User: The target is the mRNA interferase MazF from Halobacteria: MSSVSRGDVVWVTFPDPDDIPDEEFENPHPAVVVQNDTRNQRYDTTIVAPLTTSQDSPEEFADVAVPSTSEGVEEDSIAKLGMLSTVSVPGRIMDQSENSDVWKMGELSASKMNEIEARLEVLLGIA
The starting binder is a 65-residue minibinder: GLSSEERVQALFSRVARAPDYDEAREAAGEVLRNFPFTPKEAPRFMTRVGALLDIFEDRAERAAQ

Here is the predicted structure of the unmutated complex.
Amino acid sequence: MSSVSRGDVVWVTFPDPDDIPDEEFENPHPAVVVQNDTRNQRYDTTIVAPLTTSQDSPEEFADVAVPSTSEGVEEDSIAKLGMLSTVSVPGRIMDQSENSDVWKMGELSASKMNEIEARLEVLLGIA
Amino acid sequence: GLSSEERVQALFSRVARAPDYDEAREAAGEVLRNFPFTPKEAPRFMTRVGALLDIFEDRAERAAQ
Repeated sequence: MSSVSRGDVVWVTFPDPDDIPDEEFENPHPAVVVQNDTRNQRYDTTIVAPLTTSQDSPEEFADVAVPSTSEGVEEDSIAKLGMLSTVSVPGRIMDQSENSDVWKMGELSASKMNEIEARLEVLLGIA
Repeated sequence: GLSSEERVQALFSRVARAPDYDEAREAAGEVLRNFPFTPKEAPRFMTRVGALLDIFEDRAERAAQ
């Protein structure tokens, strides 16, 4: 059994289509793990923010740019911090193939994750 | 009045006033006991609580070092 790490970019099967950005209605959908690793190891759920490649998405404080030139994503993306979801890792993130326990696409840099964490503190009303 | 998202955020702000992990958990419990959420609202509220507790846990770990 494997766990995810904070900053992992993963495919997630979302149980509610309202948790997927409307412009990219697609499931499974890419997301980044924002939950800290102590909790990732303690629980079999994690917290994720979906990633979108739509250029029509409004620019908001909750939208964090994730450039493919510096980050472990296949295309320039936006992390949607207003759309956090709690998901079961074995139920929603496990790769169905024989070669992997977690459907991981890549990972974000420490610098980008620090930016995301700072934005989350403001969005949650504690910064 | 408020949309579901606005209602969830307003109730979550009561939890966000807590100074630490234990007070935040207690405040979240109080909100859940006293304010009915729709089936879609409850997961959204609890995810915000989880994200807050995540930050408090990190802050507590750094303060202990």
Where do they meet?

Reply: Mostly along the binder's third helix, home to every binder position discussed here except Phe12. On the target, Ile47, Leu84, Leu124 and Ile126 offer hydrophobic surface. Around them lie the polar loop residues Gln35 and Asn36, basic Arg39, and acidic Asp18, Asp19, Glu117 and Glu121. All structures and binding outcomes here are computed, not measured.

User: The starting design is the baseline. Its Arg44 pairs with target Asp19, Asp54 engages Arg6, Asn36 and Arg39, and Ile55 rests against Glu121 and Ile126. If I introduce Arg44Lys+Asp54Glu+Ile55Arg, does binding go down?

Reply: Yes, predicted binding drops sharply, and the mutant has no reliable placement on the target. A long, charged residue may suit the pocket around Ile55 poorly, but the substitutions can't be separated.

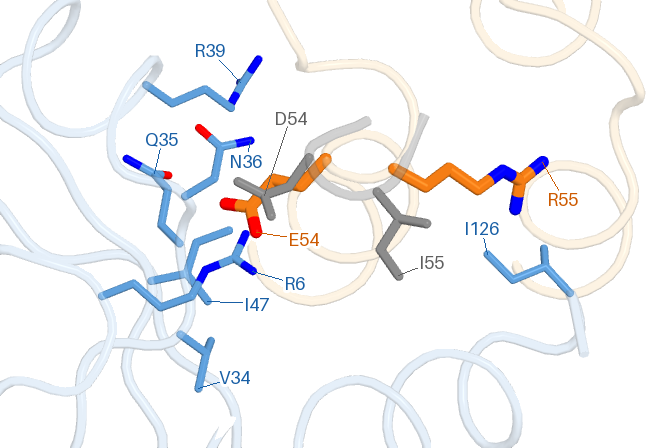
Asp54Glu and Ile55Arg overlaid on the baseline pose near target Asn36, Arg39 and Ile126, with old side chains gray, new ones orange and target residues blue. The close-ups each come from a single predicted structure, whose polar contacts are dashed; the text follows the consensus of the predictions, so the two can differ.

User: How does Ile55Met alone, at that same contact with Glu121 and Ile126, stack up against the baseline?

Reply: Far behind in predicted binding, with the pose again uncertain. Methionine is still hydrophobic, so isoleucine's particular shape probably matters.

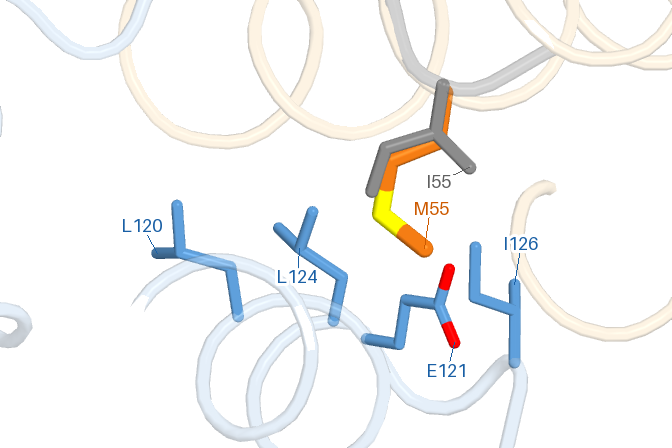
Ile55Met overlaid on the baseline pose, with target Leu120, Glu121, Leu124 and Ile126.

User: Binder Arg59 forms a salt bridge with target Glu121. Could changing it along with Arg44 and Asp54, in Arg44Glu+Asp54Asn+Arg59Val, weaken the interaction?

Reply: Yes, it likely weakens it greatly, and no dependable pose emerges. Each position loses the charge that complemented its target partner, though their shares of the damage are unknown.

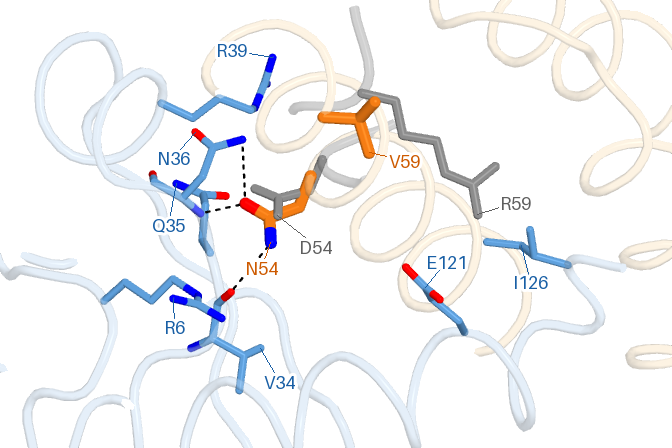
Asp54Asn and Arg59Val with target Arg6, Asn36, Arg39 and Glu121.

User: Binder Leu53 only grazes target Arg39. With Leu53Phe, does binding go down?

Reply: Yes, it is predicted to drop. The ring finds no lasting contact with the target, and so small a change in contacts doesn't explain the loss.

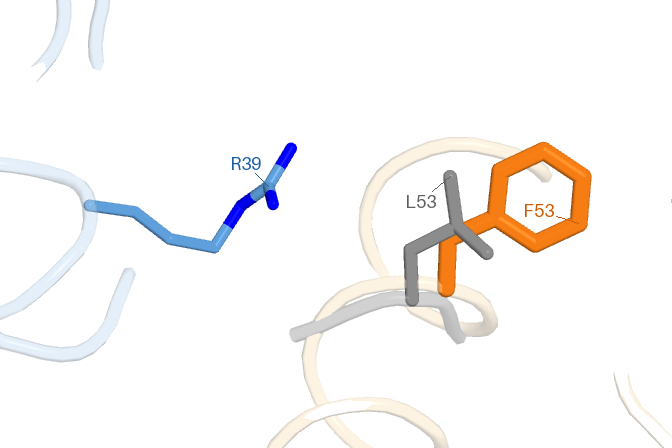
Leu53Phe beside target Arg39.

User: Binder Glu61 hydrogen-bonds to target Thr38. How does Asp54Asn+Arg59Glu+Glu61Arg, which also alters the Asn36 and Glu121 contacts, compare with the baseline?

Reply: Predicted binding falls far behind, with no trustworthy pose. Glu59 would face the like charge of target Glu121, a plausible cause that this mutant doesn't isolate.

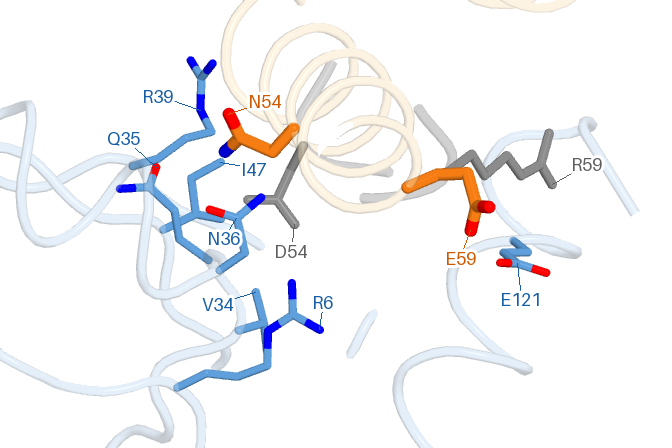
Arg59Glu and Asp54Asn overlaid on the baseline pose, with target Asn36, Arg39 and Glu121.

User: Phe12, in the binder's first helix, leans on target Leu124. Could Phe12Tyr weaken the interaction?

Reply: Yes, a large loss is expected, and the binder's placement becomes uncertain. The added hydroxyl may lack room or a polar partner in this greasy spot.

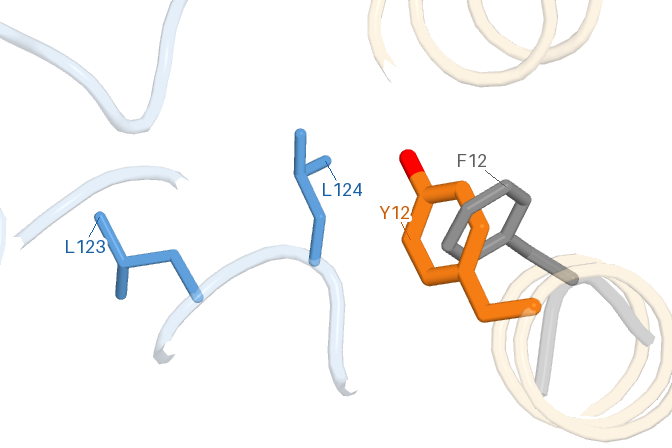
Phe12Tyr with target Leu123 and Leu124.

User: Binder Asp58 makes only glancing contact with target Arg6 and Asn36. If I introduce Asp58Asn, does binding go down?

Reply: No, predicted binding rises greatly, and this mutant becomes the baseline. Asn58 hydrogen-bonds to target Asn36 and Glu117, while binder Ala51 eases away from Leu124. Aspartate probably repelled Glu117, whereas the similarly sized amide is neutral and can donate a hydrogen bond to it.

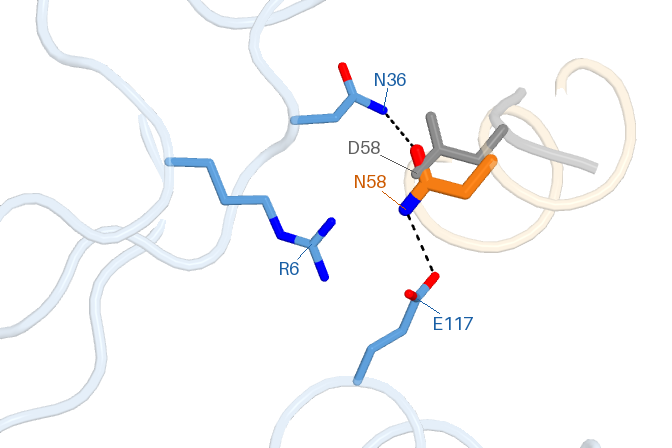
Asp58Asn with target Arg6, Asn36 and Glu117.

User: Binder Gly50 brushes target Arg39 and Ile47. How does Gly50Asn stack up?

Reply: Far behind the baseline, by prediction. Asn50 only skims Ile47 and Thr86, and Ala51 returns to Leu124. In this setting the amide may take up room without earning a hydrogen bond.

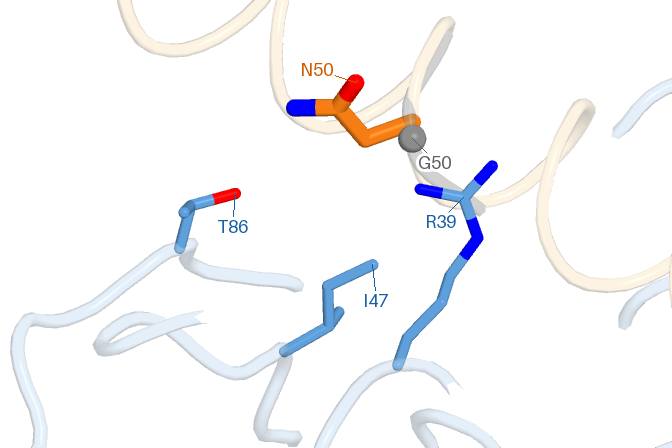
Gly50Asn with target Arg39, Ile47 and Thr86.

User: Binder Asp54 now lies against target Gln35, Asn36 and Arg39, hydrogen-bonding to Asn36. Could Asp54Gln weaken the interaction?

Reply: Unlikely; it should stay similar, so the baseline keeps Asp54. Gln54 preserves the bonds to Asn36 that involve either backbone, but packs less closely. Binder Tyr21 gains a hydrogen bond to Arg39, and Glu57 loses its salt bridge to Arg42. Negative charge seems dispensable at 54 in this design.

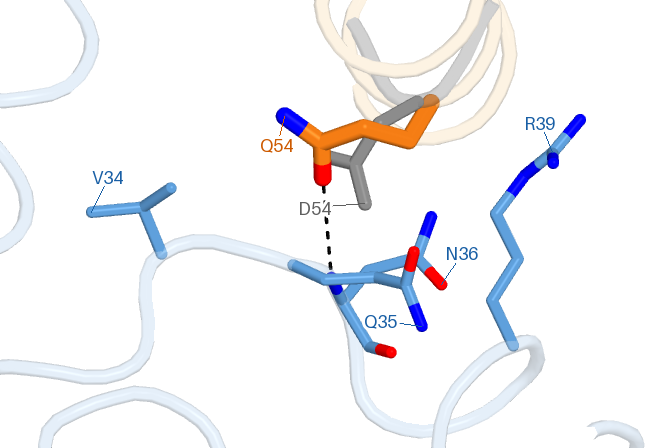
Asp54Gln with target Val34, Gln35, Asn36 and Arg39.

User: Binder Glu57 bridges to target Arg39 and Arg42 and hydrogen-bonds to Asn36. With Glu57Leu, does binding go down?

Reply: Yes, the predicted drop is steep. Leucine still touches Asn36 and Arg39 but makes none of those polar bonds. Binder Asp54 picks up Arg39 and Glu61 picks up Asn36, while Asp54's own hold on Asn36 loosens and Arg44 loses Asp19. This basic patch appears to want a well-placed carboxylate.

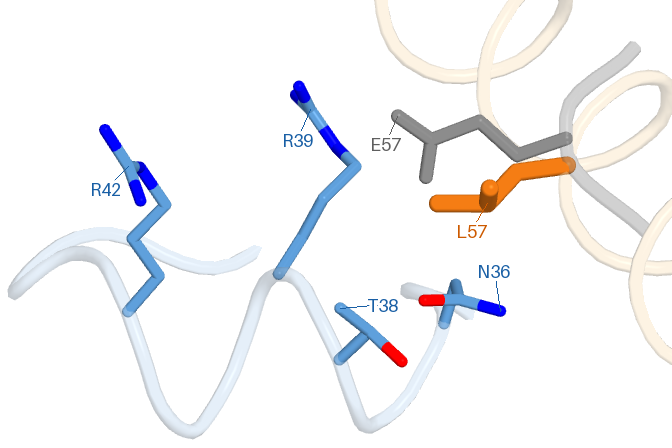
Glu57Leu with target Asn36, Thr38, Arg39 and Arg42.

User: Binder Arg62 pairs with target Glu117 in this baseline. How does Arg44Lys+Glu57Asp+Arg62Lys, which also alters the partners of Asp19 and Arg39, compare?

Reply: Its predicted binding is far behind. Asp57 keeps only the Arg39 bridge, Lys44 has no steady partner, and Lys62 scarcely reaches Glu117. Every charge is preserved, so reach and geometry probably count too, though no single substitution can be blamed.

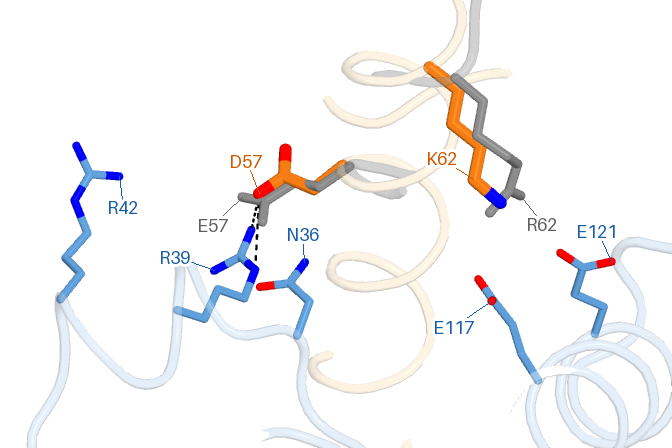
Glu57Asp and Arg62Lys with target Asn36, Arg39, Arg42 and Glu117.

User: Could Arg62Leu, changing only that partner of Glu117, weaken the interaction?

Reply: Yes, it likely weakens it greatly. Leu62 has no stable target contact, binder Asn58 loses its bonds to Asn36 and Glu117, and Ile55 leaves Leu120. New contacts from Asp54 to Arg39 and Glu61 to Thr38 don't compensate. Arg62 may help hold its neighbors in position.

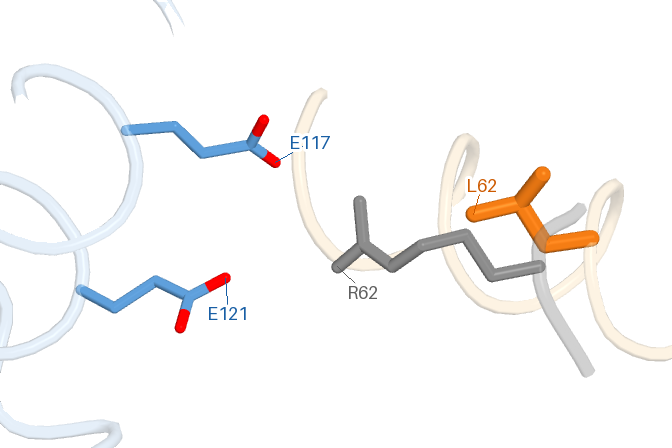
Arg62Leu with target Glu117 and Glu121.

User: Binder Ile55 now nestles among target Leu120, Glu121 and Ile126. If I introduce Ile55Val, does binding go down?

Reply: Yes, predicted binding drops sharply and the pose is unresolved. Valine keeps the branching but is a carbon smaller. Together with methionine's result, this suggests a pocket sensitive to both size and shape.

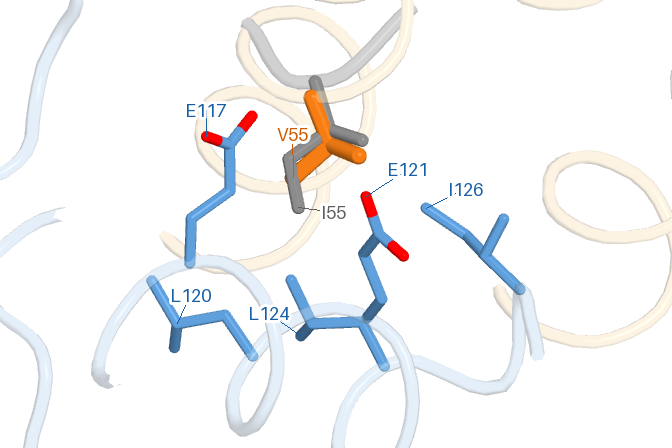
Ile55Val with target Leu120, Glu121, Leu124 and Ile126.

User: Besides pairing with target Glu121, binder Arg59 hydrogen-bonds to the Ile126 backbone. How does Arg59Met stack up?

Reply: Far behind in the prediction, without a credible pose. Methionine offers length but neither charge nor a hydrogen-bond donor, which probably accounts for the loss.

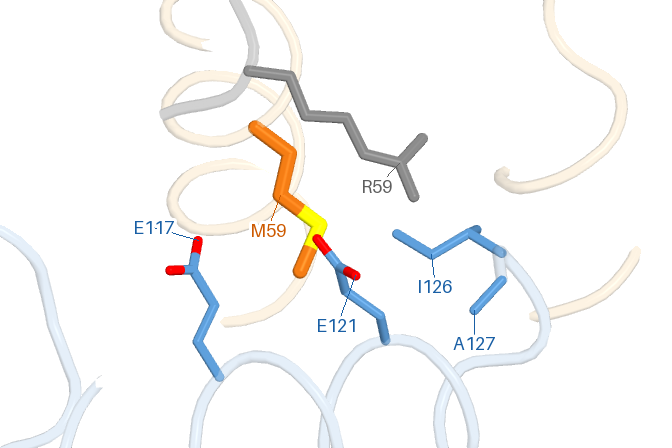
Arg59Met overlaid on the baseline pose, with target Glu117, Glu121, Ile126 and Ala127.

User: Binder Lys40 and Arg44 pair with target Asp18 and Asp19, and Asp54 holds Asn36. Could Lys40Asn+Arg44Tyr+Asp54Gly weaken the interaction?

Reply: Yes, a large loss is expected. Asn40 and Tyr44 find no regular partners, and Gly54 hardly meets Asn36 or Arg39. Binder Arg48 gains a bond to the Gly82 backbone, while Glu57 loses Arg42. Stripping several polar anchors together is the likely cause.

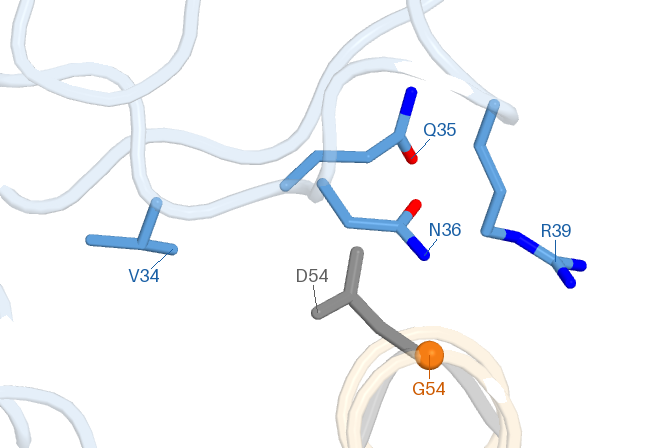
Asp54Gly with target Val34, Gln35, Asn36 and Arg39.

User: With Lys40Gln+Arg44Gln+Arg59Pro, at the partners of target Asp18, Asp19 and Glu121, does binding go down?

Reply: Yes, it is predicted to plunge, with no convincing pose. The charges facing those acids vanish, and proline can disrupt a helix; either could be responsible.

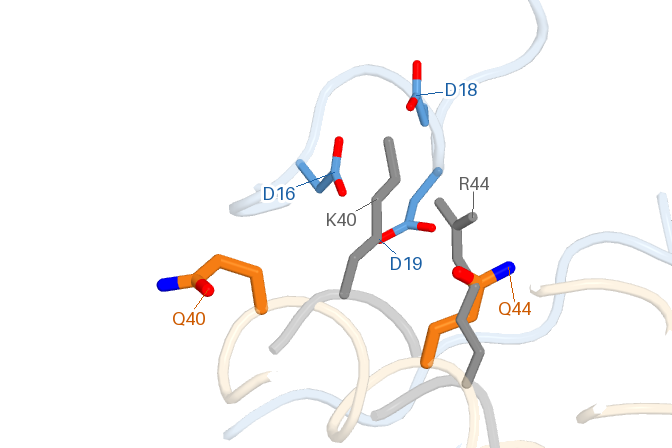
Arg44Gln and Lys40Gln overlaid on the baseline pose, with target Asp16, Asp18 and Asp19.

User: Binder Arg48 skims target Leu124, Gly50 brushes Arg39 and Ile47, and Asp54 holds Asn36. How does Arg48Leu+Gly50Asn+Asp54Gln compare with the baseline?

Reply: It is ahead in predicted binding and becomes the baseline. Leu48 still only skims Leu124, but Asn50 now hydrogen-bonds to Arg39, and Gln54 lies against Gln35 and Arg39 while bonding to Asn36. Binder Ile55 adds contact with Glu117, and Arg44 trades Asp19 for the Gly82 backbone. Thr47's bond to the Thr86 backbone and Glu57's bridge to Arg42 are lost.

Alone, Gly50Asn was much worse and Asp54Gln was level, so context matters. Perhaps Gln54 lets Arg39 meet Asn50, but Arg48Leu's contribution is not isolated.

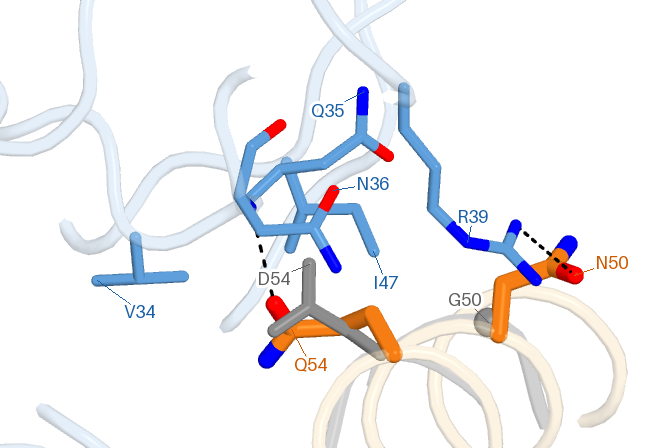
Asp54Gln and Gly50Asn with target Gln35, Asn36, Arg39 and Ile47.

User: Here binder Arg59 bonds to target Glu121 and Ile126 and also rests on Ile126. Could Arg59Met weaken the interaction in this setting?

Reply: Yes, it likely does, though less severely than before. Met59 lies against Glu121 and Ile126 without the polar bonds. Binder Thr47 regains the Thr86 backbone, but Ile55 and Arg62 both lose Glu117. Packing apparently replaces only part of what arginine provides.

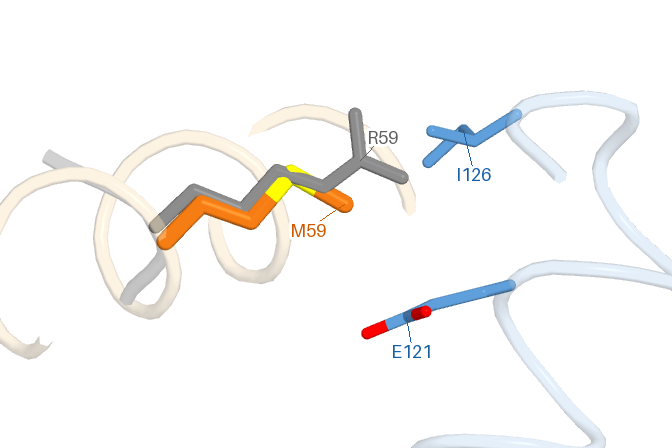
Arg59Met with target Glu121 and Ile126.

User: Binder Ala51 lightly touches target Ile47, Leu84 and Leu124. If I introduce Ala51Leu, does binding go down?

Reply: Yes, predicted binding drops sharply. Leu51 presses against Ile47 and Leu84, and binder Thr47 and Leu48 gain contacts too. However, Gln54 loses its backbone's bond to Asn36, and Ile55 leaves Glu117 and Leu120. The extra bulk probably levers the helix away from more valuable contacts.

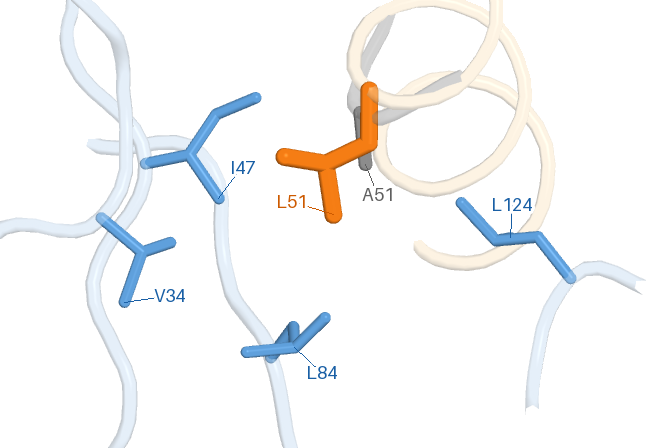
Ala51Leu with target Val34, Ile47, Leu84 and Leu124.

User: Which design is best overall, and what does this target want?

Reply: The best carries Arg48Leu+Gly50Asn+Asp54Gln+Asp58Asn, with a confidently modelled interface and predicted binding far above the start: GLSSEERVQALFSRVARAPDYDEAREAAGEVLRNFPFTPKEAPRFMTLVNALLQIFENRAERAAQ

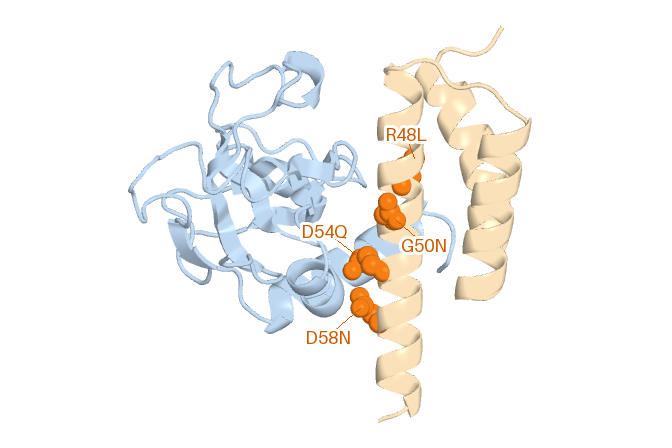
The final complex, with the target pale blue, the binder pale orange and side chains that differ from the start as orange spheres.

The predictions favor a closely fitted hydrophobic center: binder Phe12 against target Leu124, Ile55 among Leu120, Glu121 and Ile126, and a small residue at 51. Binder Thr47, against Leu84 and Ser85, and Leu52, against Ile126, also contribute contacts but were never varied.

Around that center, they favor a neutral amide at binder 58 linking target Asn36 and Glu117, arginines at 59 and 62 for Glu121 and Glu117, and glutamate at 57 for Arg39. Position 54 accepts aspartate or glutamine beside Asn36, while Asn50 is favored only in company with Leu48 and Gln54. Binder Lys40 and Arg44 reach Asp18 and the Gly82 backbone, though their individual value is unresolved.

They disfavor an acid at 58, bulk at 51, a hydroxyl on the ring at 12, reshaping Ile55, and trading the charged residues at 57, 59 or 62 for hydrophobic ones.